User: What is the target, and where does the binder sit?

Advisor: It is a domain of calpain-13 (UniProt Q6MZZ7). A nanobody is modelled against a site made of loops, helices and strands. All structures and outcomes here are computed predictions, with nothing measured in an assay.

User: These are the sequences, numbered sequentially along each chain.

Target: TFKDETFPAADSSIGQKLLQEKRLSNVIWKRPQDLPGGPPHFILDDISRFDIQQGGAADCWFLAALGSLTQNPQYRQKILMVQSFSHQYAGIFRFRFWQCGQWVEVVIDDRLPVQGDKCLFVRPRHQNQEFWPCLLEKAYAKLLGSYSDLHYGFLEDALVDLTGGVITNIHLHSSPVDLVKAVKTATKAGSLITCATPSGPTDTAQAMENGLVSLHAYTVTGAEQIQYRRGWEEIISLWNPWGWGEAEWRGRWSDGSQEWEETCDPRKSQLHKKREDGEFWMSCQDFQQKFIAMFICSEI

Starting nanobody: QVQLVESGGGLVQPGGSLRLSCAASGFTTSRFRSYTLGWFRQAPGQGLEAVAAITSSGGRTYYADSVKGRFTISRDNSKNTLYLQMNSLRAEDTAVYYCAAHPGYGSYYTELYDYWGQGTLVTVSS

In silico complex, binder last:
Amino acid sequence: TFKDETFPAADSSIGQKLLQEKRLSNVIWKRPQDLPGGPPHFILDDISRFDIQQGGAADCWFLAALGSLTQNPQYRQKILMVQSFSHQYAGIFRFRFWQCGQWVEVVIDDRLPVQGDKCLFVRPRHQNQEFWPCLLEKAYAKLLGSYSDLHYGFLEDALVDLTGGVITNIHLHSSPVDLVKAVKTATKAGSLITCATPSGPTDTAQAMENGLVSLHAYTVTGAEQIQYRRGWEEIISLWNPWGWGEAEWRGRWSDGSQEWEETCDPRKSQLHKKREDGEFWMSCQDFQQKFIAMFICSEI
Amino acid sequence: QVQLVESGGGLVQPGGSLRLSCAASGFTTSRFRSYTLGWFRQAPGQGLEAVAAITSSGGRTYYADSVKGRFTISRDNSKNTLYLQMNSLRAEDTAVYYCAAHPGYGSYYTELYDYWGQGTLVTVSS
């Protein structure tokens, strides 16, 4: 099986920043076949943002962009290609990124850094052994230099690196914006949409009492005008790349909130899927108060 | 409220060097370390141009193509200070330089920066 000598299964590929911050030594690297669970898959079911679960690097800026990318078949096919752990498998995987005006192929082996039986960084979803997100994160780490180079980046860079597109940025506190129209128009055009919370009281991403994470990037997944009581409210859906079982918004329109029980909108069962998968709705008013920036990355 | 004060500007000959500093104070809800910081400049009769930016953790930097390789952005979180080391200066670097802070995840777009200094003039001429 392939062993990549330019991005080896060694501490140099993790980088000193994360080794020191996480106090890691003698990190073990394993191929997916050597992890517990069933046979590994590159893609097990359809590609979805819910296959992604952020690990030890603060790379939500990349993973939020990736979450949005999963909704665009042309970009995900371009990035992920057709690969498997069975047909002509040799422990080699490849991905494409946009760099300096052109698509560049990044080749990796499938040795992943682990602690015990658990991936240190992006983790495969539950026990289904689906590895495309882990391998894509490794490829991006190789492109940037190391896993440490994923630790806090610029939101614009991930969006451009995945698409070659053009960024429209919105300061949510200083710009009047019709959020529902903007999100619907961008989604229909296949654009990637991410957003970010401001800093909290610490200098790291941290779950807050209201269920949002400070200093963190989210995927914008939809927006709707919904019937509520004797009027209409605007709501926006977000996905937290921390993934399953992690903090979600606890305010208005959150999962299980009174607003969902009270709405008579005929679409409520379609819009409100009560799962702890990191996706949630909130009012657009709360969104503009709690978030500071939104980014739309569009094809030229 | 957050205040930013630039210093270190002045007159310098082509090929020379300057080091700009930006002292930050007034943080009440977030620490200096958690801000994305940037240097921006405005030449006479022109709009603002992003020069360099540095993430809240300090792990990544951005540089405009016109300054890459010549300018270095850095931060000292213990002193709440942002720096711009400018080497191999050219006449086209003449501008008022502003430091700015964004209380959130990394960006280098001017529209996202909430706090701005008053600026320091850098003149490059013989």
């Amino acid at each position: 099986t392939f062993k990549d000598e330019t991005f080896p299964a060694a501490d140099s590929s993790i980088g000193q920043k994360l080794l020191q911050e996480k106090r890691l030594s003698n990190v073990i690297w394993k191929r997916p076949q050597d992890l517990p669970g069933g046979p590994p898959h590159f893609i097990l079911d359809d590609i979805s943002r819910f296959d992604i679960q952020q690990g030890g690097a603060a790379d939500c800026w990349f993973l939020a962009a990736l979450g949005s990318l999963t909704q665009n078949p042309q970009y995900r096919q371009k990035i992920l290609m057709v690969q498997s752990f069975s047909h002509q498998y040799a422990g080699i995987f490849r991905f494409r990124f946009w760099q300096c005006g052109q698509w560049v192929e990044v080749v990796i082996d499938d040795r992943l850094p682990v602690q015990g039986d658990k991936c240190l960084f992006v983790r495969p979803r539950h026990q289904n052994q689906e590895f495309w997100p882990c391998l894509l994160e490794k490829a991006y780490a190789k492109l940037l230099g190391s896993y440490s180079d994923l630790h806090y980046g610029f939101l614009e860079d991930a969006l451009v690196d995945l698409t070659g597109g053009v960024i429209t940025n919105i300061h949510l506190h200083s710009s009047p914006v019709d959020l529902v129209k903007a999100v619907k128009t961008a989604t229909k055009a296949g654009s990637l949409i991410t957003c970010a919370t401001p800093s909290g009281p610490t200098d790291t991403a941290q779950a807050m009492e209201n269920g949002l994470v400070s200093l963190h990037a989210y995927t914008v997944t939809g927006a709707e005008q919904i019937q509520y009581r004797r009027g209409w409210e605007e709501i926006i859906s977000l996905w937290n790349p921390w993934g399953w079982g992690e903090a979600e918004w606890r305010g208005r329109w959150s999962d299980g909130s009174q607003e969902w029980e009270e709405t008579c909108d005929p679409r409520k069962s379609q819009l409100h899927k009560k799962r702890e998968d990191g996706e949630f709705w909130m009012s657009c008013q709360d969104f503009q108060q709690k978030f500071i920036a939104m980014f739309i990355c569009s094809e030229i | 409220q957050v205040q930013l004060v630039e210093s270190g500007g002045g007159l310098v000959q082509p090929g020379g060097s300057l080091r700009l500093s930006c002292a930050a104070s007034g943080f009440t809800t977030s620490r200096f370390r958690s801000y994305t910081l940037g240097w921006f400049r405005q030449a006479p009769g022109q709009g603002l141009e992003a020069v360099a930016a540095i993430t809240s953790s300090g792990g990544r930097t951005y540089y405009a193509d016109s300054v890459k390789g010549r300018f270095t952005i850095s931060r000292d979180n213990s002193k709440n200070t942002l720096y711009l080391q400018m080497n191999s200066l050219r006449a086209e670097d003449t501008a008022v330089y502003y430091c700015a802070a964004h209380p959130g995840y990394g960006s280098y777009y001017t529209e996202l920066y909430d706090y701005w200094g008053q600026g320091t003039l850098v003149t490059v001429s013989s």

What does Y109N do?

Advisor: Tyr109 in CDR3 rests against target Glu156, Ile167 and Asn169. The mutation is computed to be neutral and is not kept. Asparagine touches only Asn169, suggesting that the ring's other contacts contribute little.

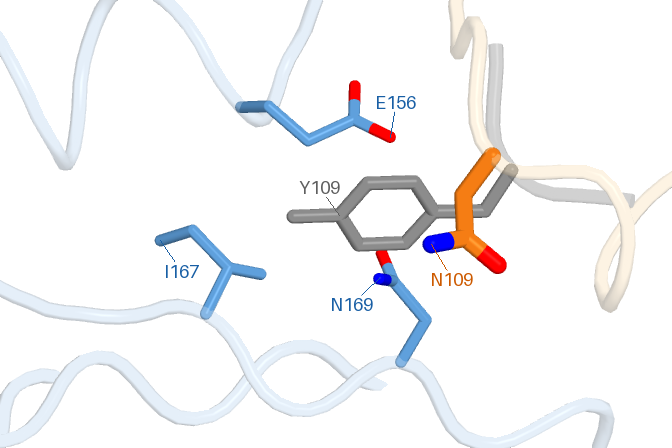
Y109N beside target Glu156, Ile167 and Asn169, with the old side chain gray, the new one orange and target residues blue. Here and below, any dashes link polar atoms that lie close in one sampled model; the text follows the consensus of the predictions, so the two can differ.

User: What about R31T with G59D?

Advisor: Arg31 in CDR1 grazes target Pro201, and Gly59 in CDR2 grazes target Lys17. This mutant is computed to be unfavorable. Thr31 adds nothing, while Asp59 forms a salt bridge with Lys17. That contact does not explain the decline; perhaps the loop needs glycine's flexibility.

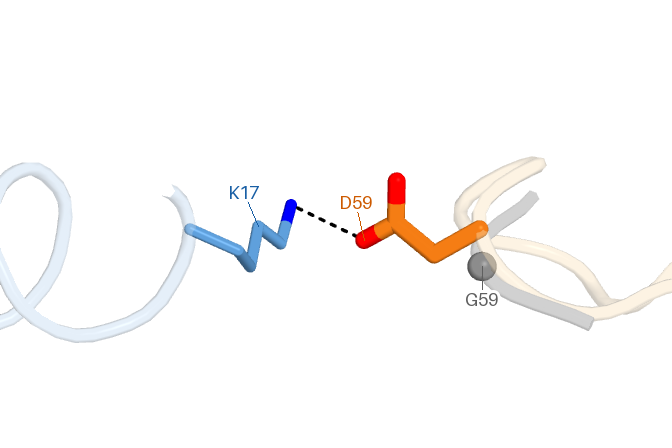
G59D beside target Lys17.

User: And R31T with Y105F?

Advisor: Arg31 hardly engages, but Tyr105 in CDR3 nestles among target Cys60, Trp61, Tyr152, Leu155, Leu215 and His216 and hydrogen bonds to the Ala58 backbone. The pair is computed to be neutral, so the starting design stays. Phe105 loses Ala58 and His216 but keeps the rest, and Thr31 reaches target Thr202 and Asp203. The ring may matter more than its hydroxyl, though Thr31 could mask a loss.

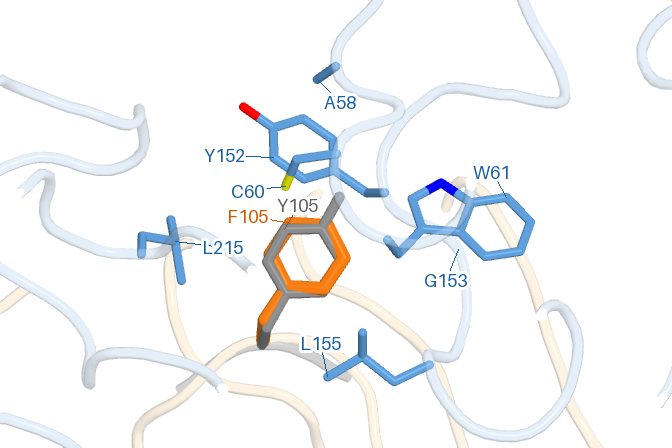
Y105F among target Ala58, Cys60, Trp61, Tyr152, Leu155 and Leu215.

User: How do S56H and S107T fare?

Advisor: Ser56 in CDR2 brushes target Tyr152 and Leu215, and Ser107 in CDR3 hydrogen bonds to target Glu156. Computed to be favorable, this mutant becomes the best design so far. His56 lies against Tyr152, Asp203 and Leu215 and hydrogen bonds to the Asp203 backbone, while Thr107 preserves serine's bond. The ring probably fills unused space, although neither mutation is tested alone.

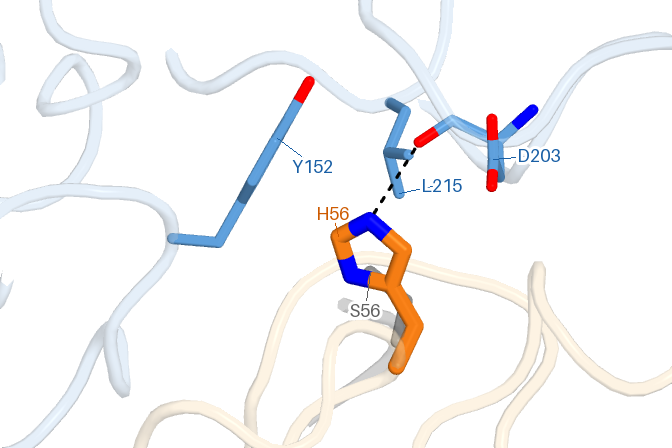
S56H beside target Tyr152, Asp203 and Leu215.

User: What happens with R31T, H56N and T107S?

Advisor: Arg31 has no lasting contact, His56 meets target Tyr152, Asp203 and Leu215, and Thr107 bonds to target Glu156. Against the best design so far, the trio is computed to be unfavorable. Asn56 and Ser107 retain the hydrogen bonds, so the lost histidine packing is a plausible cause.

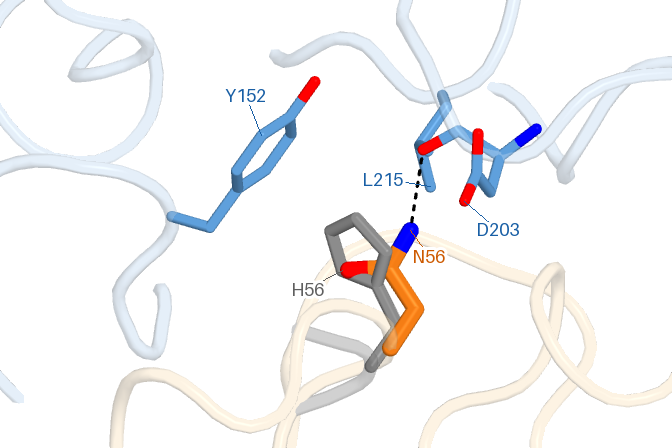
H56N beside target Tyr152, Asp203 and Leu215.

User: What about S30Y with L112M?

Advisor: Ser30 in CDR1 hydrogen bonds to the target's Gly200 backbone, and Leu112 in CDR3 touches target His171, Ala293 and Phe295. The effect is computed to be neutral, and neither is kept. Tyr30 leans on target Ser199, while Met112 gains Asn169 and Ile170 but leaves Phe295. Binder Arg33 also loses its salt bridge to Asp203, so gains and losses may cancel.

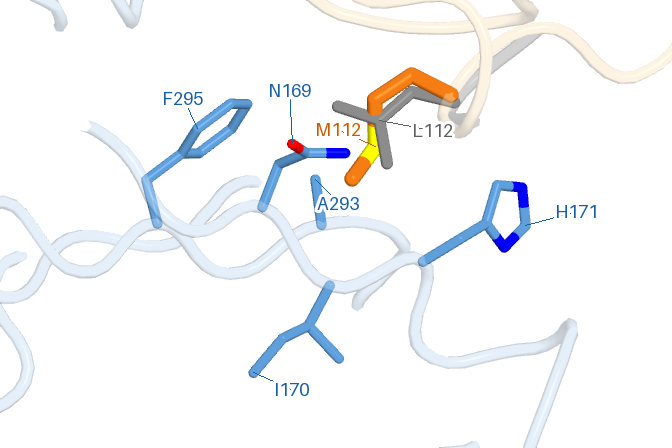
L112M near target Asn169, Ile170, His171, Ala293 and Phe295.

User: And R33N, G104Q and D114Y?

Advisor: Arg33 pairs with target Asp203, the Gly104 backbone hydrogen bonds to target Ser199, and Asp114 bonds to target His171. This combination is computed to be strongly unfavorable. The nanobody cannot be placed reliably, so its new contacts are unknown. Lost polar partners or crowding at position 104 could be responsible.

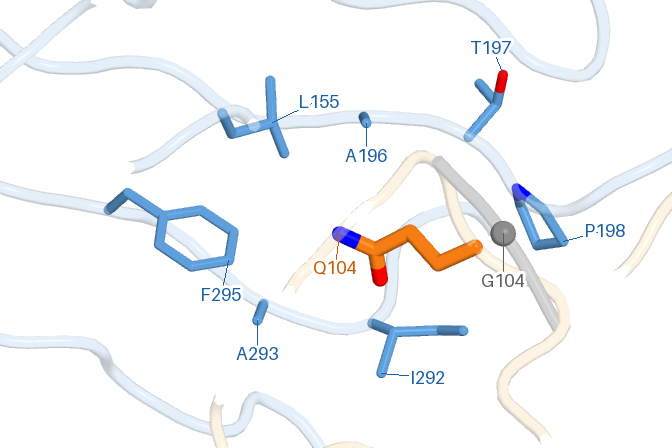
G104Q with target Leu155, Ala196, Thr197, Pro198 and Ile292.

User: What do S30Y and R31P do?

Advisor: Ser30 bonds to the target's Gly200 backbone, and Arg31 has no stable partner. Together the mutations are computed to be slightly favorable, and both carry forward. Tyr30 covers target Ser199 and Gly200, and Pro31 meets target Pro201 and Thr202. Proline may stiffen CDR1 against this loop, but its share is not isolated.

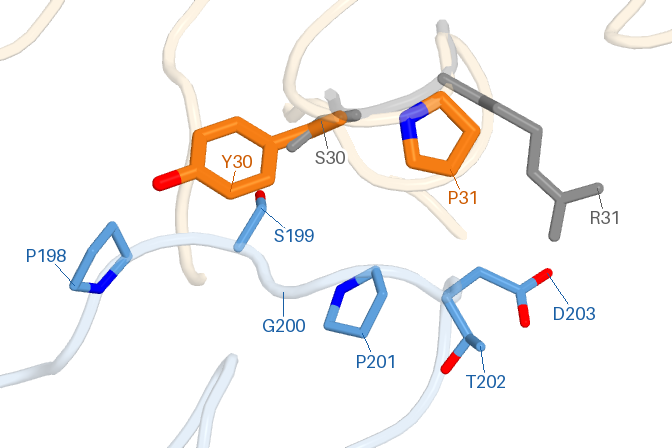
S30Y and R31P along target Pro198 to Asp203.

User: How about S34T, S57Y and E111D?

Advisor: Ser34 in CDR1 bonds through its backbone to target Ser199 and touches Asp203. Ser57 skims target Lys17, His151 and Tyr152, as Glu111 does Asn169 and His171. The mutant is computed to be neutral and is set aside. Thr34 adds a Ser199 hydrogen bond and Thr202 contact, Tyr57 presses against serine's former neighbors and bonds to target Glu21, and Asp111 stays peripheral. Binder Arg33 and His56 lose their polar links to Asp203, possibly offsetting this.

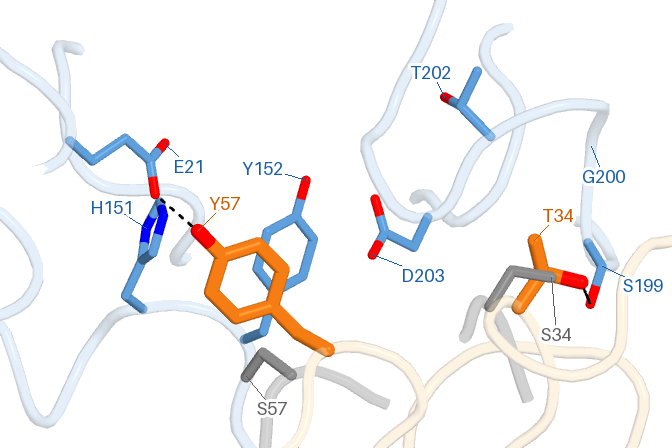
S34T and S57Y with target Glu21, His151, Tyr152, Ser199, Thr202 and Asp203.

User: And just S34T with E111D?

Advisor: Ser34 again contacts target Ser199 and Asp203, with Glu111 at the margin. This pair is computed to be slightly favorable and joins the best design so far. Thr34 makes the same additions, now without losses elsewhere, while Asp111 hardly engages. Threonine's hydroxyl and methyl seem the likelier contributors, and Tyr57 apparently erases the small benefit in the previous mutant.

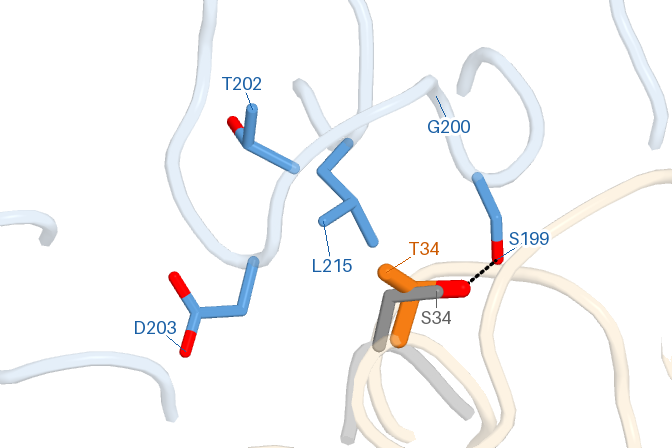
S34T beside target Ser199, Thr202 and Asp203.

User: What about T55V with T107H?

Advisor: Thr55 in CDR2 lies on target Gly153 and Phe154, and Thr107 bonds to target Glu156. The change is computed to be unfavorable. Val55 keeps its contacts, but His107 trades that bond for contact with target Phe295. A small hydroxyl side chain probably suits the carboxylate better, though valine may share the blame.

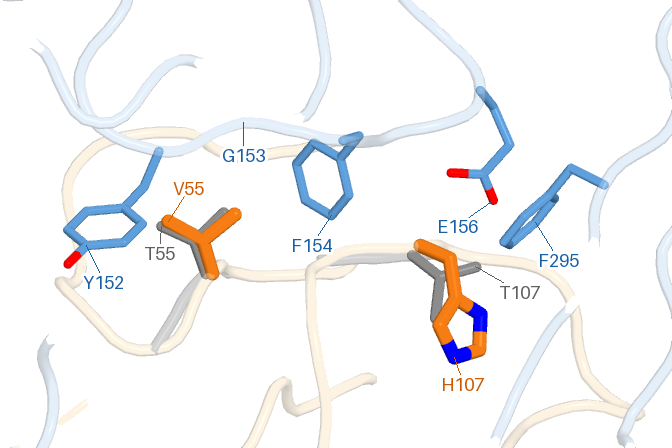
T55V and T107H with target Gly153, Phe154, Glu156 and Phe295.

User: How do T29S, G38A and L112M fare?

Advisor: Thr29 and Gly38 make no persistent target contact, while Leu112 touches target His171, Ala293 and Phe295. Computed to be neutral, the set is not adopted. Ser29 and Ala38 remain unengaged. Met112 adds target Asn169 and Ile170, but its longer reach seems to buy little.

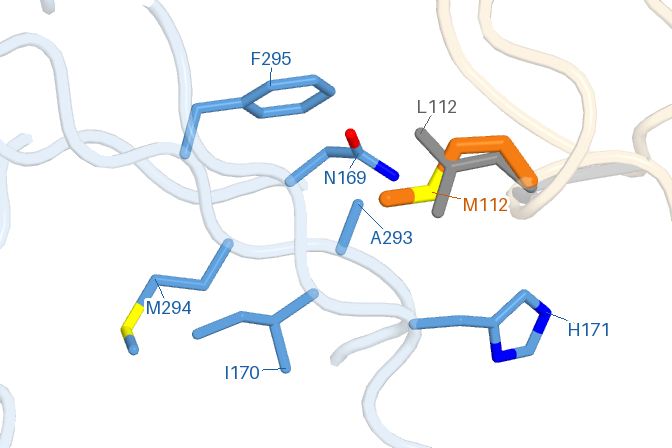
L112M among target Asn169, Ile170, His171, Ala293 and Phe295.

User: And Y62F with H102V?

Advisor: Tyr62 in CDR2 meets target Phe154, and His102 in CDR3 meets target Ile292. This mutant is computed to be unfavorable. Phe62 holds its contact, but Val102 scarcely reaches Ile292, and binder Pro103 loses Ile292 and a bond to Ser199. The short, branched valine may unsettle CDR3, although the missing tyrosine hydroxyl could also matter.

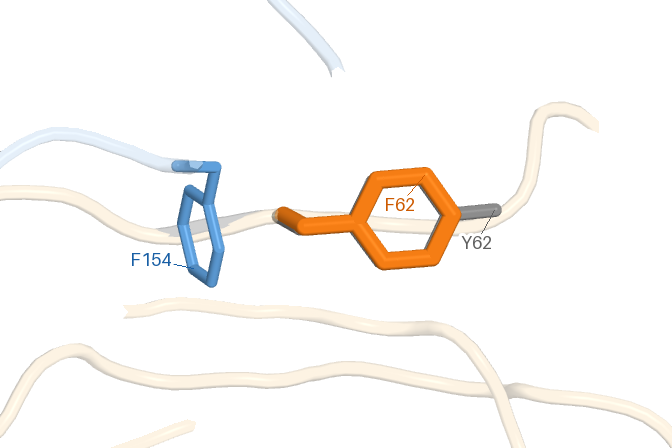
Y62F beside target Phe154.

User: What about T29S, T34S and L112M?

Advisor: Thr29 has no steady partner, Thr34 engages target Ser199, Thr202 and Asp203, and Leu112 touches target His171, Ala293 and Phe295. The result is computed to be slightly unfavorable. Met112 again extends its contacts, but Ser34 keeps only the backbone bond to Ser199. Since T29S and L112M also appear in a neutral mutant, T34S is the likeliest cause.

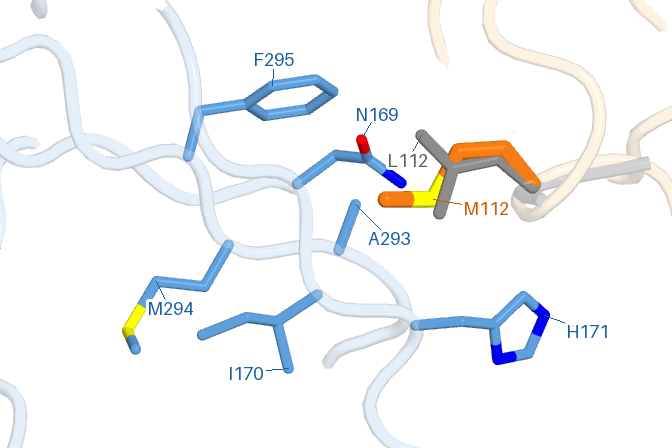
L112M beside target Asn169, Ile170, His171, Ala293 and Phe295.

User: Which design is best overall?

Advisor: It carries S30Y, R31P, S34T, S56H, S107T and E111D, and is computed to be far more favorable than the start, with a confidently predicted interface.

Final nanobody: QVQLVESGGGLVQPGGSLRLSCAASGFTTYPFRTYTLGWFRQAPGQGLEAVAAITHSGGRTYYADSVKGRFTISRDNSKNTLYLQMNSLRAEDTAVYYCAAHPGYGTYYTDLYDYWGQGTLVTVSS

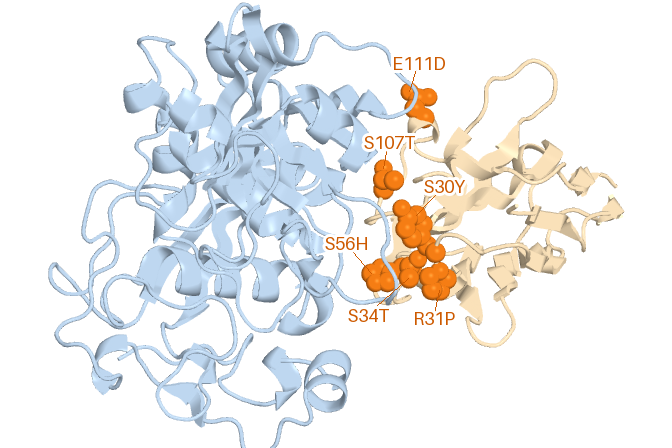
The final complex, with the target pale blue, the binder pale orange and mutated side chains as orange spheres.

User: What does this target want from a binder?

Advisor: In CDR3, the predictions favor an aromatic ring at 105 beside target Trp61 and Leu155, a small hydroxyl side chain at 107 for target Glu156, and a hydrophobic one at 112 against the strands. In CDR2, they favor histidine at 56 against target Tyr152 and Leu215. Binder Tyr62 and Tyr108 provide rings around target Phe154. The target loop from Ser199 to Asp203 suits CDR1 with Tyr30, Pro31, Thr34 and a positive Arg33.

They argue against aspartate at 59, asparagine at 56, valine at 102, histidine at 107, and replacing Arg33, Gly104 and Asp114 together, though all these warnings come from combined mutations. Extra contacts, as with Tyr57 or Met112, do not by themselves improve predicted binding.